Mutating a nanobody against a fungal cytochrome b5 heme-binding domain-containing protein

Target sequence: MLWQTYTPAELSRFDGSSEQDKRILMGVQGRVFDVTASAGFYGPGGPYENFAGRDASRGLALQSFDADVLTPTDQPLDTLQDLTQAQKENLQGWLEMYANKYTECGEIRNPPLK

Starting nanobody sequence: EVKLVESGGGLVQPGGSLRLSCAASGSFFSPDLMGWYRQTPGKQRDLVADITETGFTLYGDSVKGRFTISRDNTKNTVYLQMNSLKPEDTAVYYCYGYDEDEPMYWGQGTQVTVSS

The predicted pose of the binder on its target:
């Protein structure tokens, strides 16, 4: 898939729920991964659906499935500057798994200033 | 085909502990993720915990700090140490595994009942 830059709002459309585009994308520490091959896991009704179309970094760092830890898609990206060293290591371990298993297809960044 | 077999459930008093085990058949197989979810009658499934092949974990917030997931990759077995159990932890606990493009694997479940 072509490399693209996504805002949080743009990324949120790729949660596997669209009839016209079944792709599922996920953000981890500024990088975007295509997890569509695992739609049973990340797609609607799946155990990790909360991460689909989202920047999952804080959830992975805090070791939490809870959607409430994820920054709303209409807000600036989580800076993650408050993570402890252990939480950074958690996040890096998950990032390595995503990078080894899934195709990286872009980056996530805040929308341009008006 | 991989099958998962859960064990270790039972009846325990509030504040007690249980240790669940889940073994995967086909012992050369090491799933990228193994974990647990639980089902209470009349409620949706509740993801409890999972762990990667390299040891990184996620927990549901209601169990974080009380439950610890671990795995032994040489035995394709995942464990759930459940401490400080509460009546709201009463459920059937199901093991699951996941690897690349293969379907998720689900076990038969083991009942945990927390009651005085």
């Amino acid at each position: 898939m072509l490399w693209q830059t996504y805002t949080p709002a743009e990324l949120s459309r790729f949660d596997g729920s669209s009839e016209q585009d079944k792709r599922i994308l996920m953000g981890v520490q500024g990088r975007v991964f295509d997890v569509t091959a695992s739609a049973g896991f990340y797609g609607p009704g799946g155990p990790y659906e909360n991460f689909a179309g989202r920047d999952a970094s804080r959830g992975l760092a805090l070791q939490s499935f809870d959607a409430d830890v994820l920054t709303p898609t209409d807000q600036p990206l989580d800076t993650l500057q408050d993570l402890t060293q252990a939480q950074k290591e958690n996040l890096q371990g998950w990032l390595e798994m995503y990078a080894n298993k899934y195709t990286e297809c872009g980056e996530i960044r805040n929308p341009p200033l008006k | 085909e991989v099958k998962l077999v859960e064990s270790g459930g039972g009846l325990v008093q509030p504040g007690g502990s249980l240790r669940l085990s889940c073994a995967a058949s086909g012992s050369f197989f090491s799933p990228d993720l193994m974990g647990w979810y639980r089902q209470t009658p009349g409620k949706q499934r509740d993801l409890v915990a999972d762990i990667t092949e390299t040891g990184f974990t996620l927990y549901g917030d209601s169990v974080k700090g009380r439950f610890t997931i671990s795995r032994d990759n040489t035995k394709n077995t995942v464990y759930l140490q459940m401490n400080s159990l509460k009546p709201e932890d009463t459920a059937v606990y199901y093991c699951y595994g996941y690897d690349e493009d293969e379907p998720m694997y689900w076990g038969q479940g083991t009942q945990v009942t927390v009651s005085s």

The site on the target combined helix residues, including F41, F51, L60, W94 and M97, with loops carrying P47, Y48 and Q63 through D66. The nanobody met it with all three CDR loops and some framework. Residues are numbered sequentially along each chain, without an antibody scheme. All structures and binding effects here came from computation, not experiment. Each round mutated the reference, meaning the best design so far.

Round 1 combined T57F, L58N and Y98W. In CDR2, T57 had hydrogen-bonded to target Q63, and L58 had nestled among target Y48, F51, L60, Q63, F65 and W94. In CDR3, Y98 had hydrogen-bonded to target S38 and touched F41 and K101. The set was predicted to impair binding severely. No reliable pose emerged, perhaps because polar asparagine suited the hydrophobic pocket poorly.

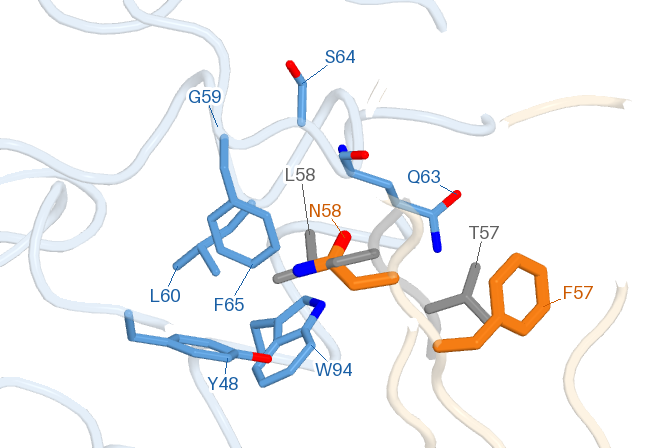
L58N and T57F near target Y48, Q63, F65 and W94, with old side chains gray, new ones orange and target residues blue. Only one of the repeated predictions is pictured each time, with dashes for its possible hydrogen bonds; the description keeps to bonds found in a majority of the models.

Round 2 paired Y98R with two CDR2 mutations, D50R and Y59W. D50 had hydrogen-bonded to target Y48, and Y59 had formed backbone hydrogen bonds with target Q63 and F65. These mutations were predicted to diminish binding, and the pose was uncertain. Arginine at 98 may have been unwelcome beside the target's positively charged K101.

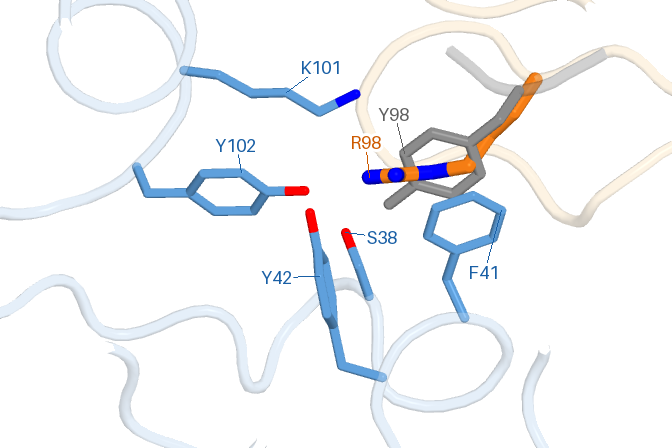
Y98R, overlaid on the reference pose, near target S38, F41 and K101.

Round 3 tried L33M, L58I and Y98R. L33, in CDR1, had rested against target F41 and Y48, near the pocket holding L58. Together they were predicted to impair binding greatly, with no dependable pose. Isoleucine is as hydrophobic as leucine but branches nearer the backbone, so shape may have mattered, although Y98R was also suspect.

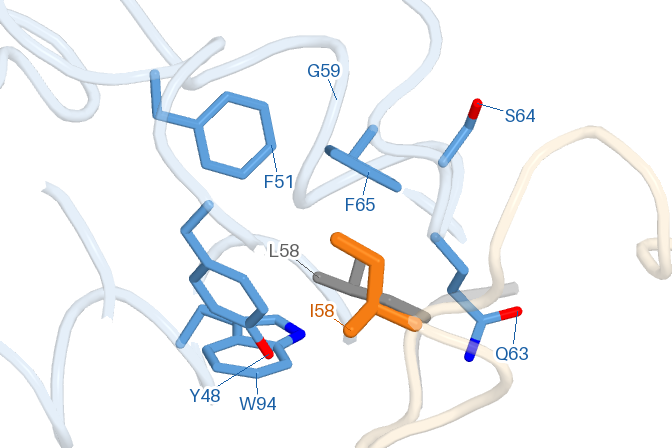
L58I among target Y48, F51, F65 and W94.

In round 4 came D50E, F56Y and E100R. Besides D50's bond to target Y48, this involved CDR2's F56, lying against target N90, G93 and W94, and CDR3's E100, grazing target S38 and K101. The trio was predicted to diminish binding sharply. The model found no convincing placement, but a longer acid or an added hydroxyl could have crowded the interface.

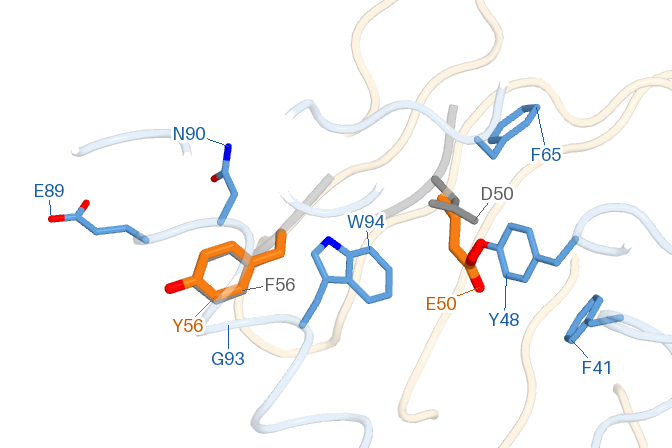
F56Y and D50E near target Y48, N90, G93 and W94.

Round 5 introduced T52G and Y98N, where CDR2's T52 had touched target W94 and Y98 had leaned on target F41. This pair was predicted to impair binding. The pose was unresolved, though both mutations plausibly removed useful packing surface.

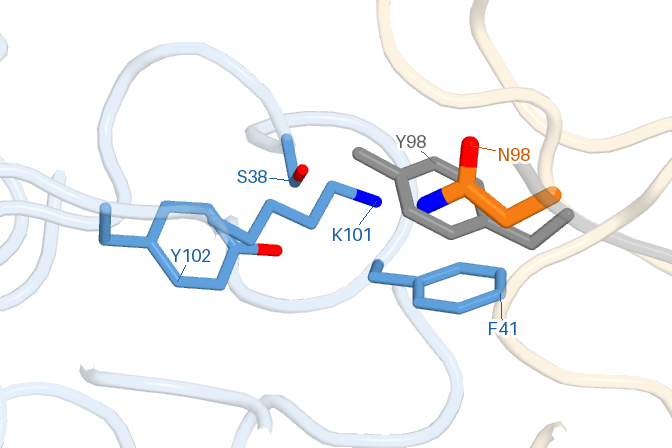
Y98N beside target S38, F41 and K101.

Round 6 brought D50S, Y59R and E100D, revisiting the bond to target Y48, the backbone pairing with target Q63 and F65, and the light touch on target K101. Binding was predicted to stay about the same, so the starting design remained the reference. S50 still hydrogen-bonded to Y48, suggesting that a small polar group could serve without a charge. R59 bonded to Q63 but lost the pairing with F65, and nanobody K64 lost its bond to the backbone of target L62.

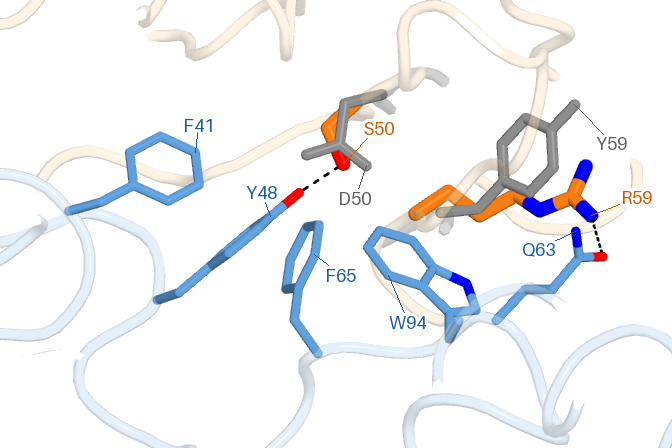
Y59R and D50S near target Y48, Q63 and F65.

For round 7, the mutations were L33I, F56Y and L58T, at residues that had contacted target F41, G93 and the F65 pocket, respectively. They were predicted to impair binding heavily. No trustworthy pose formed, and smaller, more polar threonine may have filled the pocket badly.

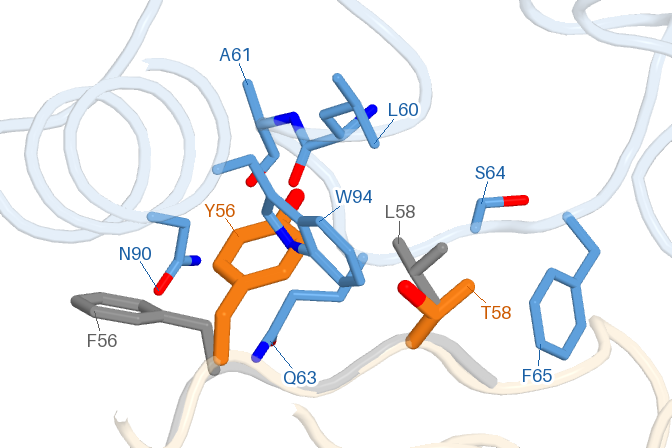
L58T and F56Y, overlaid on the reference pose, near target L60, F65, N90 and W94.

Round 8 made F56L and T57A, replacing the ring against target N90, G93 and W94 and the hydroxyl bonded to target Q63. The pair was predicted to boost binding greatly and became the reference. L56 kept G93 and W94 and reached target M97, while A57 only brushed Q63 and W94. Elsewhere, nanobody D32 lost its salt bridge to target K101, and the hydrogen bond to target S38 passed from Y98 to E100. Leucine may have fitted the helix better than a rigid ring, but neither mutation was tested alone.

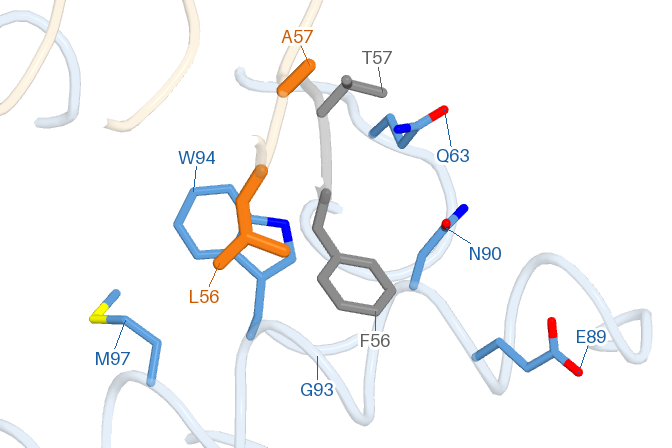
F56L and T57A near target Q63, G93, W94 and M97.

Round 9 applied L56I and Y59D. L56 had lain along target G93, W94 and M97, and Y59 had both packed against and backbone-bonded to target Q63. The combination was predicted to diminish binding markedly, leaving no credible pose. Isoleucine's branching may have fitted poorly, or aspartate may have disturbed the backbone pairing.

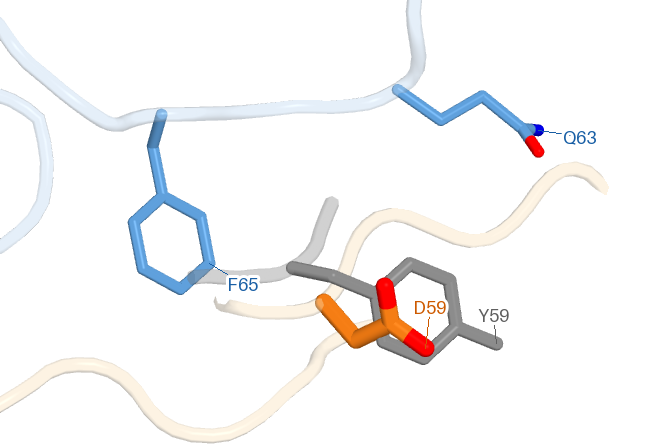
Y59D beside target Q63 and F65.

Round 10 tested L33A, L56G and A57S. L33 had touched target F41 and Y48, L56 the W94 helix, and A57, faintly, target Q63. These were predicted to impair binding. A33 retained only F41, and G56 scarcely reached W94. S57 hydrogen-bonded to Q63, and the salt bridge to target K101 passed from E100 to D32, but these apparently did not offset the lost packing.

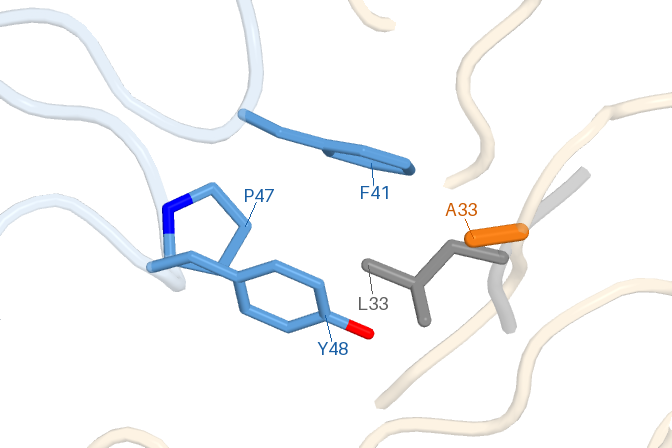
L33A near target F41, P47 and Y48.

Round 11 joined S30I and P31F, at CDR1 positions without lasting target contact, to Y98W. Y98 had by then been packing against target G40 and F41 and bonding to the G40 backbone. The set was predicted to improve binding and was carried forward. W98 gave up that bond but added target P47, while I30 and F31 made no stable contact. The broader ring may have helped, or CDR1 may have acted indirectly.

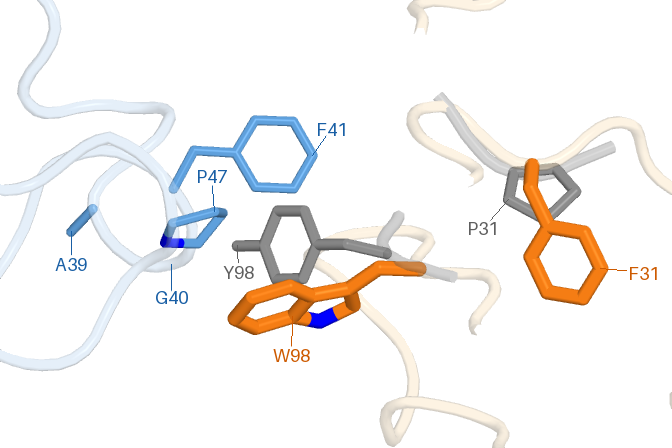
Y98W and P31F, with target G40, F41 and P47.

Round 12 combined L33A, T54Y and M104F. L33 had packed against target F41 and Y48, whereas T54 in CDR2 and M104 in CDR3 had no persistent contact in this reference. The three were predicted to boost binding, making this the new reference. Y54 reached target M97, and F104 covered target G40, F41 and P47 as W98 shifted toward target S38. A33 kept F41, which D50 now also touched. The new rings probably added useful packing, though their shares could not be separated.

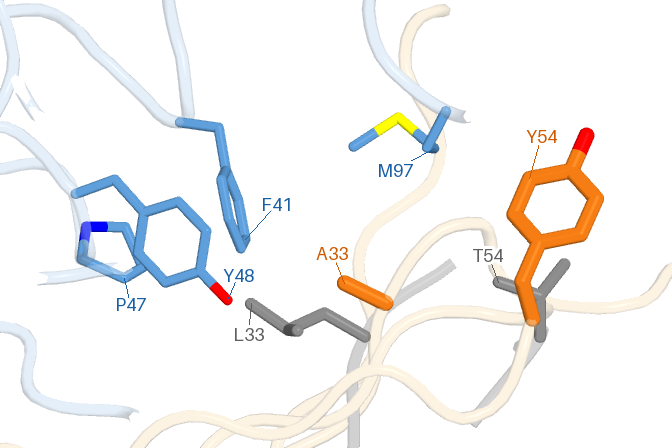
L33A and T54Y near target F41, Y48 and M97.

Round 13 involved F28I in CDR1 and E53S in CDR2, where neither old residue had held the target, plus W98Y, whose tryptophan had rested on target S38 and F41. Binding was predicted to be essentially unchanged, and the reference stayed. I28 and S53 also made no lasting contact, while Y98 packed against target G40 and F41. Either aromatic seemed adequate here, which cautioned against crediting tryptophan for round 11.

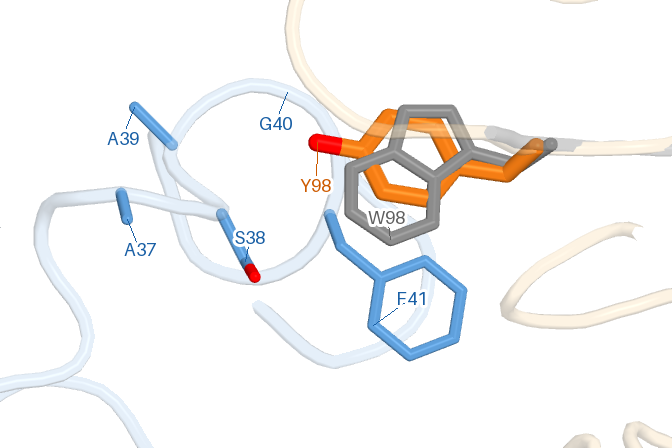
W98Y beside target S38, G40 and F41.

Round 14 consisted of A33S, A57D and L58T. A33 had touched target F41, A57 had bonded to target Q63 through its backbone, and L58 had filled its pocket. The mutations were predicted to diminish binding drastically. The pose was undetermined, but all three added polarity at or beside hydrophobic contacts, a likely cost.

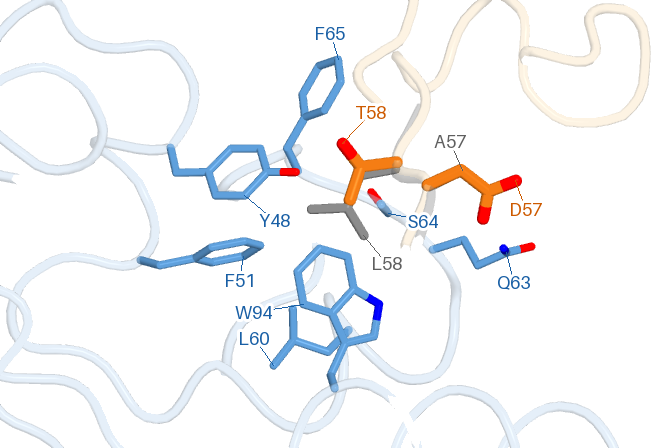
L58T and A57D, overlaid on the reference pose, near target Y48, Q63, F65 and W94.

Round 15 put L56I and L58Y at the leucines flanking target W94, and Y96W at a CDR3 residue that had skimmed target F41 and P47. This variant was predicted to impair binding profoundly, and gave no reliable pose. Tyrosine may have overfilled a pocket shaped for leucine, though L56I had also accompanied a large loss before.

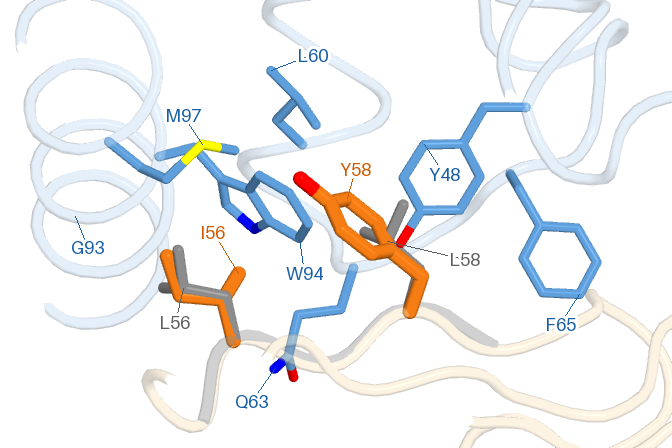
L58Y and L56I, overlaid on the reference pose, near target Y48, F65, W94 and M97.

Round 16 made A57S, W98Y and F104V. A57 had backbone-bonded to target Q63, W98 had touched target S38 and F41, and F104 had covered target G40, F41 and P47. Together they were predicted to diminish binding. S57 bonded to Q63 and Y98 still reached F41, but V104 lost steady contact. With W98Y tolerated earlier, the missing ring at 104 was a likely cause, although A57S could have contributed.

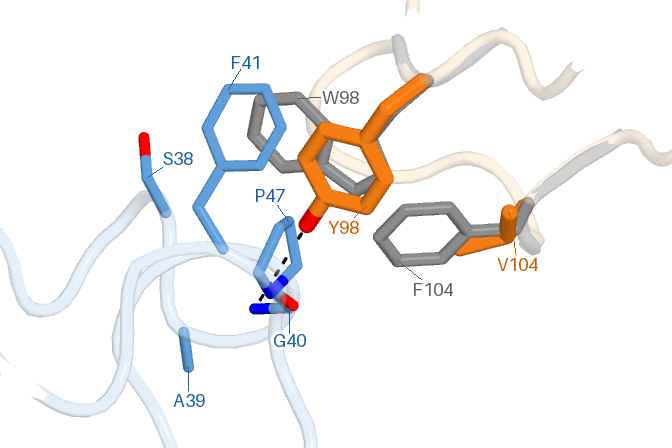
W98Y and F104V near target G40, F41 and P47.

The best design overall came from round 12 and carried S30I, P31F, L33A, T54Y, F56L, T57A, Y98W and M104F. These were predicted to improve binding greatly over the start, with a confidently modelled interface.

Final nanobody sequence: EVKLVESGGGLVQPGGSLRLSCAASGSFFIFDAMGWYRQTPGKQRDLVADITEYGLALYGDSVKGRFTISRDNTKNTVYLQMNSLKPEDTAVYYCYGWDEDEPFYWGQGTQVTVSS

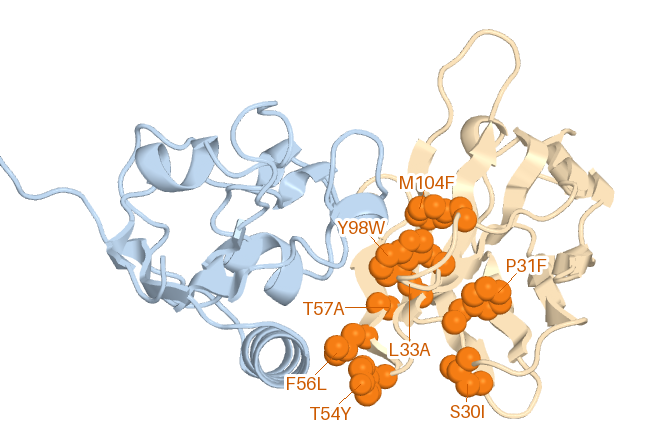
The final complex, with the target pale blue, the nanobody pale orange and mutated side chains as orange spheres.

Against this target, the predictions favored hydrophobic side chains of the right shape. Nanobody L58 filled the pocket formed by target Y48, F51, L60, F65 and W94, and every variant replacing it fared far worse, though always with other mutations present. Leucine was also preferred at 56, against the target's G93, W94 and M97, with alanine at 57. Aromatics were favored at 54, on target M97, and at 98 and 104, around target F41. For polar contacts, the predictions supported aspartate or serine at 50, bonding to target Y48, and a backbone at 59 paired with the target's Q63 loop. They argued against variants with longer side chains at 50, glycine, isoleucine or tyrosine at 56, arginine or asparagine at 98, or valine at 104.